# Swapping residues in an antibody Fv against a response regulator

The target is a response regulator from Aggregatilinea, possibly a single domain of it: MPKILVVEDDGDLLYLYGTVLTRRGYGIEPVKRSADALLHLTNEPFDLIILDIGMPDISGLRILEFTHGDARLKQIPVIVVSANEQNASSARAWGVQHFFVKPVKMQDLVTLVDRLLQSSGGETGQT

The starting Fv, with heavy (HC) and light (LC) chains each numbered sequentially: VH: EVKLLESGPGLVAPSESLSITCTISGFDISKKSISWIRQPPGKGLEWLGVIWEGGSTDFNSLFKSRLSITRDNSKSQVFLEMDSLQTDDTAMYYCAKNIDPVLLDYWGQGTSVTVSS VL: EIVMTQSPKFMSTSIGDRVNITCKATQNIDEWLTWYQQKPGQSPQALIFLADERQTGVPARFTGSGSGTDFTLTINNVKSEDLADYFCLQVDSDELTFGSGTKLEIK

A model of the two together, with the target as the first chain:
């Protein structure tokens, strides 16, 4: 079961992302704070990171810096979500290829998640 | 406790403009999206538009030319402006909190607007 | 614009009955549909999102089903407090559209 780290300080959105992606058969680790995300990344594996930039205690860009600087973690695909489209260039500087400006159509997010996790894992739901 | 409260003019003359304020407590409006919805007497709900977390807006295409939605984050207020009112713009007007874009989870009590000479 | 057509417009039922209210979309919206209840003199309240996910506090006798273009809200074992108008809302596009509404009356 592919496992997704979801980093989002808005509890409503975190609940929504969790509900939508769990219905698709993915494991979800929801975190509200960047510091907690860093702890999870150190202690357990993930197949995808969904990251909202603009977290209150630590910028989401520090998560990108952390994963980019680690040979294991930089292989994990990252989807960045932001209310501010100006953050796209900062995310691209850390190698992020998938950027959404809020509001994100959940259909578009789900389609991308399925594509990224199907091509990397090639797994459950072969029928 | 999440609370949204609409306040508006009550009565507006035809061809004049409407301004309604949504005053919000219980959450930070710079981090949330707010929709405006109206309900003509005895009729269904009409979604008018939204201001998203980042400040961009989307509108119902039937009303887009007459609508403006703005906000003042420091006052925790969202504003609906509508121009060139006619009698069929008479309705209850609501603001509601979006969980983007899927769910209007908290609604104000509404404010009644009558357009009459 | 995505048009949502609800039926029936009016329904009269008895306590204990099972009621189905339908919404039809003019194009595929997958599961991106929400149901709302509006009791007399009140603001609307969310019942179901993602076509079949019940909001916290909503009784289990309310269920949603469907995907694509055809959606159903089912009320099992209707109670007197279910007297309300019911609305669907498509949330697949940037322009959100409500269904025309269904008034449920209790005999």

All structures and binding outcomes here are computed predictions, not measurements.

## Step 1: HC K to H at position 32, E to Q at position 53

HC K32 forms salt bridges with target D10 and D12, while HC E53 pairs with target K102 and touches A83. What follows from swapping both?

Predicted affinity falls, so the starting design remains the current lead. HC H32 hydrogen-bonds to target D10, and HC Q53 rests against target K102. The lost salt bridges probably matter, though neither swap is tested alone.

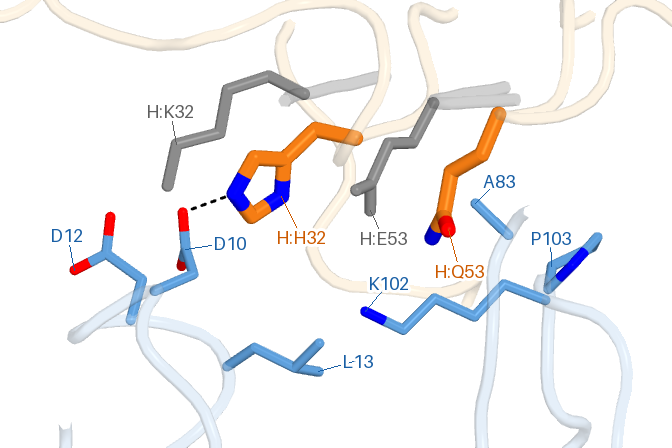
HC K to H at position 32 and E to Q at position 53 (old gray, new orange), with target D10, D12, A83 and K102 in blue. Throughout, dashed lines are the polar contacts of just the one model drawn; the text goes by what most predictions agree on, which may be fewer bonds.

## Step 2: LC S to N at position 93

LC S93 grazes target K105. What does asparagine do here?

Predicted affinity holds level, and the swap is dropped. Asparagine also only grazes that lysine.

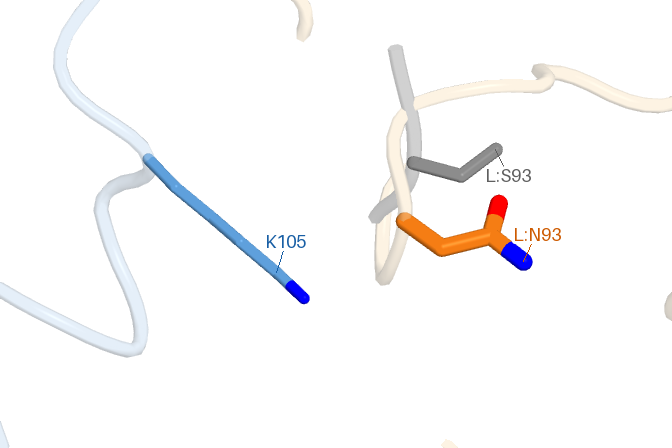
LC S to N at position 93, with target K105.

## Step 3: HC V to I at position 102, LC F to W at position 49

HC V102 sits against target L16, and framework residue LC F49 against target Y15. How do larger side chains fare?

This is a better predicted binder and becomes the current lead. HC I102 keeps its contact, while LC W49 spans target Y15, L16 and T19. Wider coverage of this helix may explain the pair's gain.

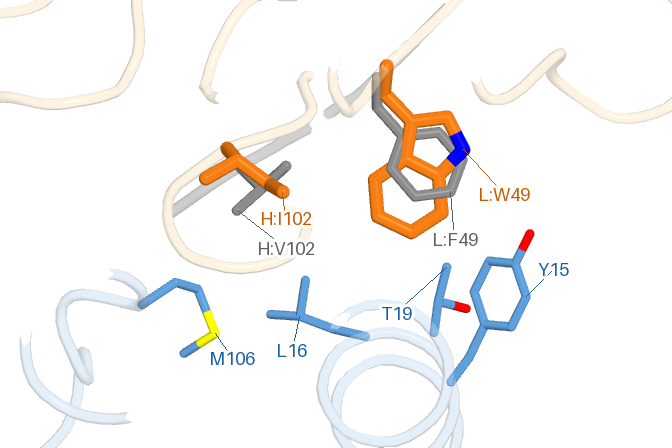
LC F to W at position 49 and HC V to I at position 102, with target Y15, L16, T19 and M106.

## Step 4: LC D to Q at position 52

LC D52 forms a salt bridge with target R23. What happens with a neutral amide?

Predicted affinity falls, so aspartate stays. Glutamine only brushes the arginine, suggesting that the charge matters.

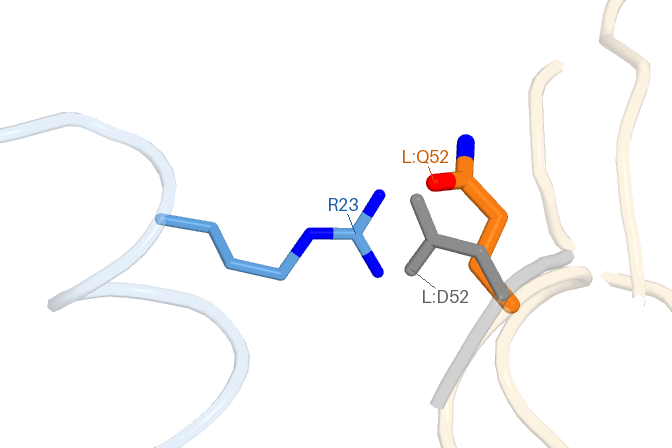
LC D to Q at position 52, with target R23.

## Step 5: HC W to M at position 52, LC D to E at position 52

HC W52 lies against target P103, and LC D52 pairs with target R23. How does this double swap compare?

It is a comparable predicted binder and is not kept. Methionine still covers the proline, and glutamate preserves the salt bridge, so either acid seems to serve. HC E53 loses its salt bridge to target K102.

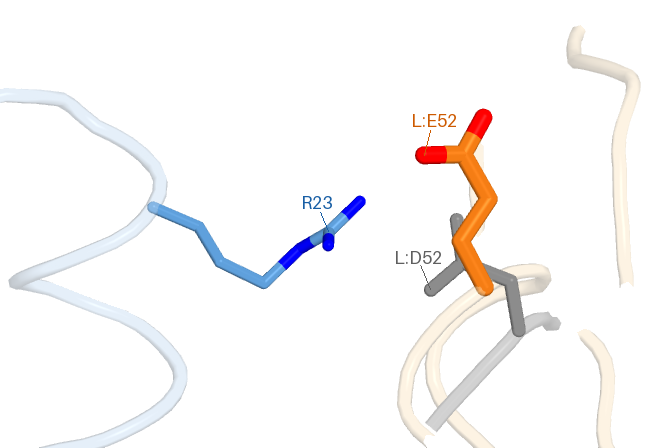
LC D to E at position 52, with target R23.

## Step 6: HC I to A at position 102

HC I102 leans on target L16. What does trimming it do?

Predicted affinity hardly moves, and isoleucine stays. Alanine scarcely reaches the leucine, while LC D92 gains a hydrogen bond to target Q107. Bulk here appears dispensable, hinting that LC W49 mattered more in step 3.

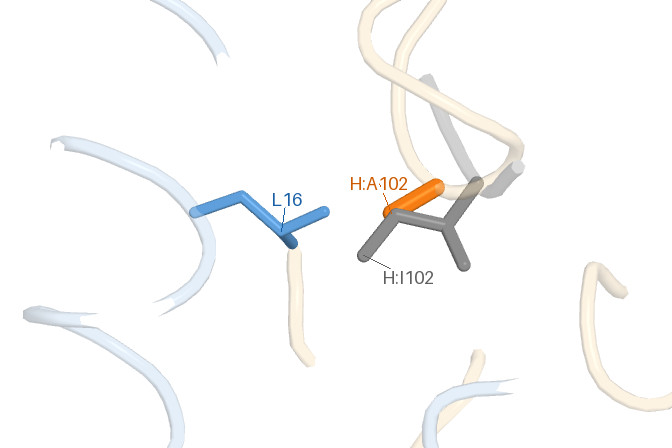
HC I to A at position 102, with target L16.

## Step 7: LC L to A at position 50, D to V at position 92

LC L50 contacts target T19, V20 and R23, and its backbone hydrogen-bonds to that arginine. LC D92 skims target K105 and Q107. What comes of replacing both?

Predicted affinity is similar, and neither swap is kept. LC A50 only grazes target R23, LC V92 remains peripheral, and LC W49 leaves target Y15. The contacts do not explain why these losses cost so little.

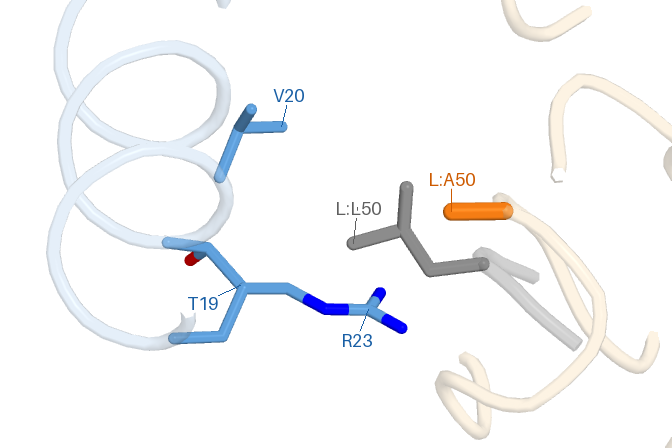
LC L to A at position 50, with target T19, V20 and R23.

## Step 8: LC W to E at position 32

LC W32 nestles against target V20, M106 and Q107. How does an acid fare there?

The result is a poorer predicted binder, so tryptophan stays. Glutamate makes only glancing contacts, and LC L50 loses hold of target V20 and R23. This largely nonpolar patch probably prefers a broad ring to a charge.

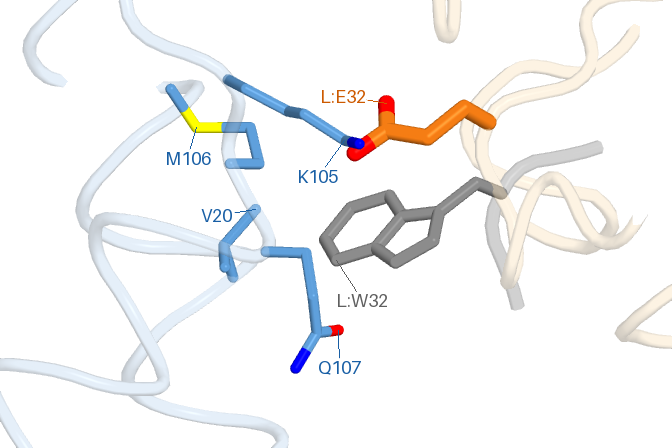
LC W to E at position 32, with target V20, K105, M106 and Q107.

## Step 9: LC W to N at position 49

LC W49 covers target Y15, L16 and T19. What does a small polar residue change?

Predicted affinity falls, and the current lead stands. Asparagine makes no lasting target contact, probably being too short to cover the helix face.

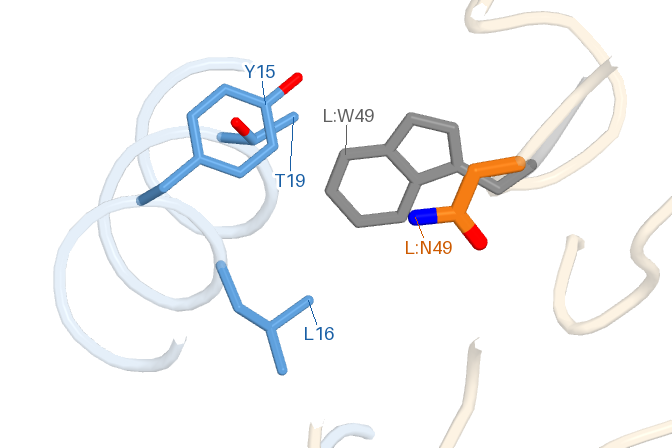
LC W to N at position 49, with target Y15, L16 and T19.

## Step 10: HC D to N at position 100

HC D100 rests on target P103. What happens when the shape stays but the charge goes?

Predicted affinity rises, and the swap joins the current lead. HC N100 contacts target L16 and hydrogen-bonds to the backbone of target V104. LC V91 and D92 also gain hydrogen bonds to target Q107. Unlike aspartate, the amide can donate a hydrogen bond, and it is likely easier to bury beside leucine.

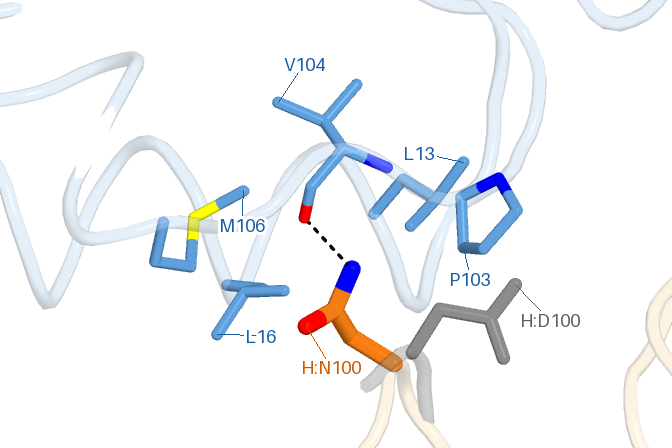
HC D to N at position 100, with target L16, P103 and V104.

## Step 11: HC W to L at position 52, E to D at position 53

HC W52 covers target P103, while HC E53 touches target A83 and pairs with target K102. What if both shrink?

The pair makes a poorer predicted binder and is discarded. Both new residues contact target P103, and the acid leaves its former partners. Reduced reach may be responsible, although step 5 loses the same salt bridge without evident cost.

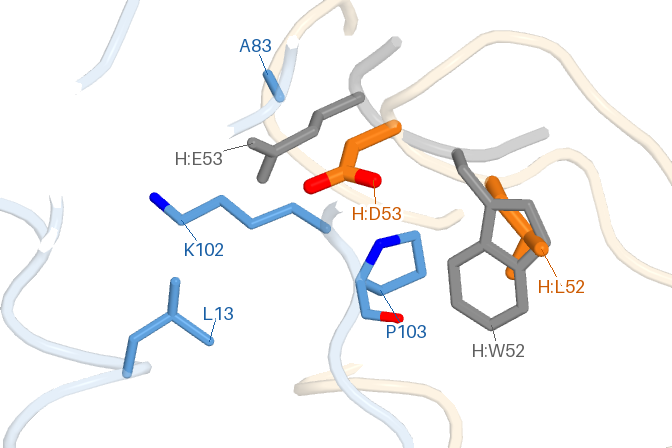
HC W to L at position 52 and E to D at position 53, with target A83, K102 and P103.

## Step 12: HC P to N at position 101

HC P101 has no consistent contact with the target. What does replacing it do?

A better predicted binder results and becomes the current lead. Asparagine makes no consistent contact either, but HC N100 now reaches target L13, and LC D94 forms a salt bridge with target K105. Removing proline's backbone constraint may let the loop settle differently.

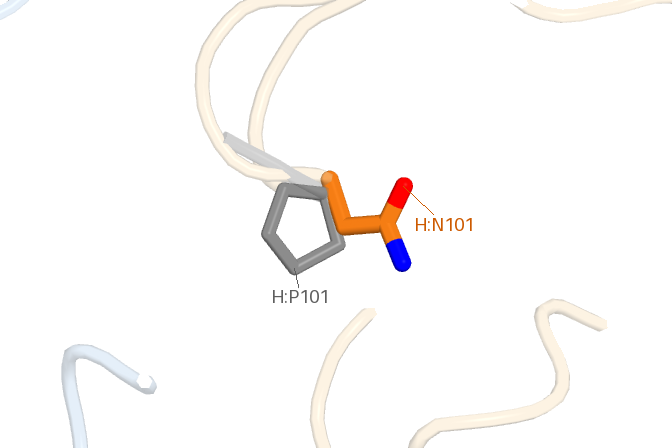
HC P to N at position 101, with no target residue near enough to draw.

## Step 13: LC S to G at position 93

LC S93 still grazes target K105. Does removing its side chain matter?

Predicted affinity is essentially unchanged, so serine stays. Glycine makes the same faint contact, suggesting again that this side chain contributes little.

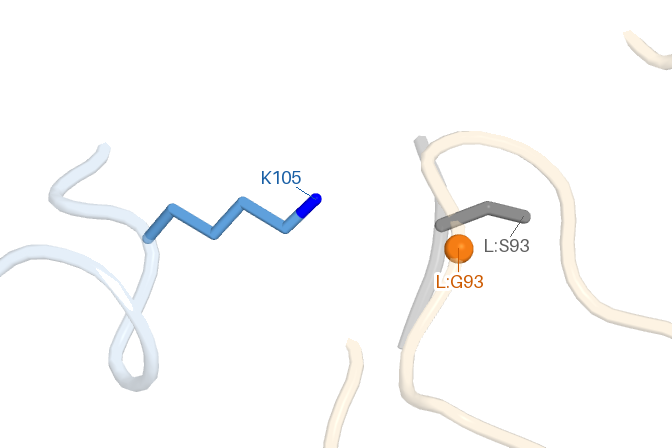
LC S to G at position 93, with target K105.

## Step 14: LC L to P at position 50

LC L50 touches target V20 and R23, with a backbone hydrogen bond to the latter. How does proline compare?

Predicted affinity falls, and leucine is retained. Proline touches only the arginine, without the hydrogen bond. Elsewhere, LC E31 gains a salt bridge to target R24, while HC K31 loses one to target D9. Since alanine is tolerated in step 7, proline's rigid backbone is the likelier cause than lost bulk.

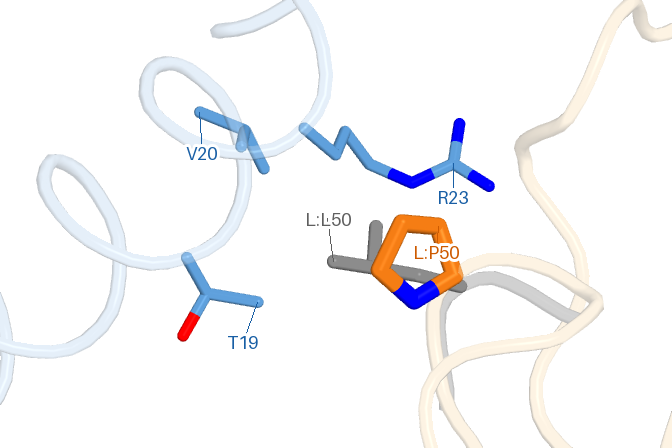
LC L to P at position 50, with target T19, V20 and R23.

## Step 15: LC E to H at position 53

LC E53 touches target T19 and forms a salt bridge with target R23. What does histidine change?

Predicted affinity stays about level, and the current lead stands. Histidine keeps the threonine contact but loses the salt bridge, perhaps cheaply because LC D52 still pairs with the arginine.

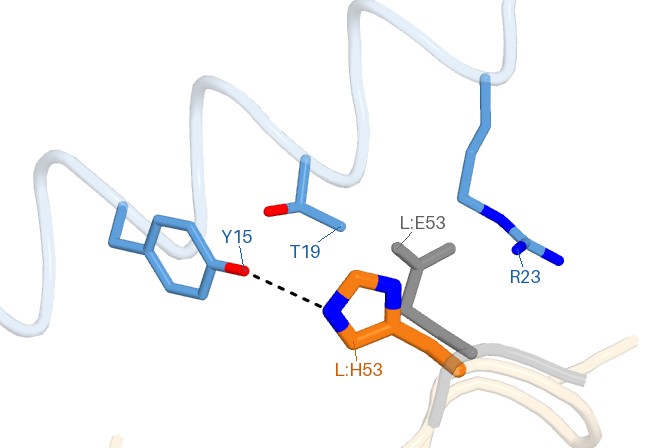
LC E to H at position 53, with target Y15, T19 and R23.

## Step 16: HC I to Y at position 99, LC V to L at position 91

HC I99 lies against target D12 and L16, and the LC V91 backbone hydrogen-bonds to target Q107. What if both grow?

Predicted affinity falls sharply, and both swaps are dropped. LC L91 keeps its bond, and HC Y99 adds hydrogen bonds to the backbone of target D12 and L16. However, HC K31 loses target D9, and HC N100 loses target L13. Extra bulk from either swap may shift the fit.

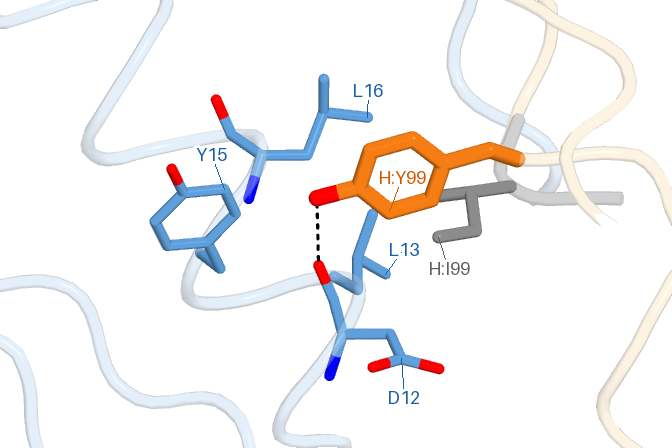
HC I to Y at position 99, with target D12, L13, Y15 and L16.

## What this target wants

The best design comes from step 12 and is a far better predicted binder than the start. It carries LC F to W at position 49, plus HC D to N at position 100, P to N at position 101 and V to I at position 102.

Its sequence: VH: EVKLLESGPGLVAPSESLSITCTISGFDISKKSISWIRQPPGKGLEWLGVIWEGGSTDFNSLFKSRLSITRDNSKSQVFLEMDSLQTDDTAMYYCAKNINNILLDYWGQGTSVTVSS VL: EIVMTQSPKFMSTSIGDRVNITCKATQNIDEWLTWYQQKPGQSPQALIWLADERQTGVPARFTGSGSGTDFTLTINNVKSEDLADYFCLQVDSDELTFGSGTKLEIK

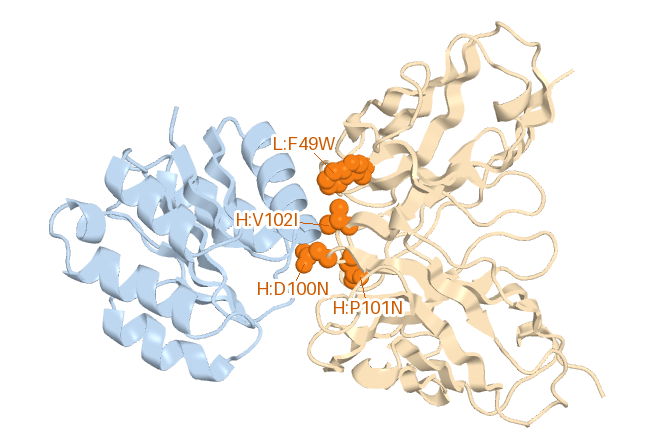
The final complex, with the target pale blue, the binder pale orange and changed side chains as orange spheres.

The predictions favor large aromatics at LC 32 and 49, covering target Y15, L16, T19, V20 and M106. They favor a neutral amide at HC 100, beside the target V104 backbone, and asparagine over proline at HC 101. An acid at LC 52 suits target R23. Paired swaps give weaker support for keeping HC K32 near target D10 and D12, HC E53 near target K102, and HC I99 against target L16.

LC 53, LC 93 and HC 102 tolerate the swaps tried. The predictions argue against proline at LC 50, smaller polar replacements for either LC tryptophan at the interface, and enlarging HC 99 and LC 91 together.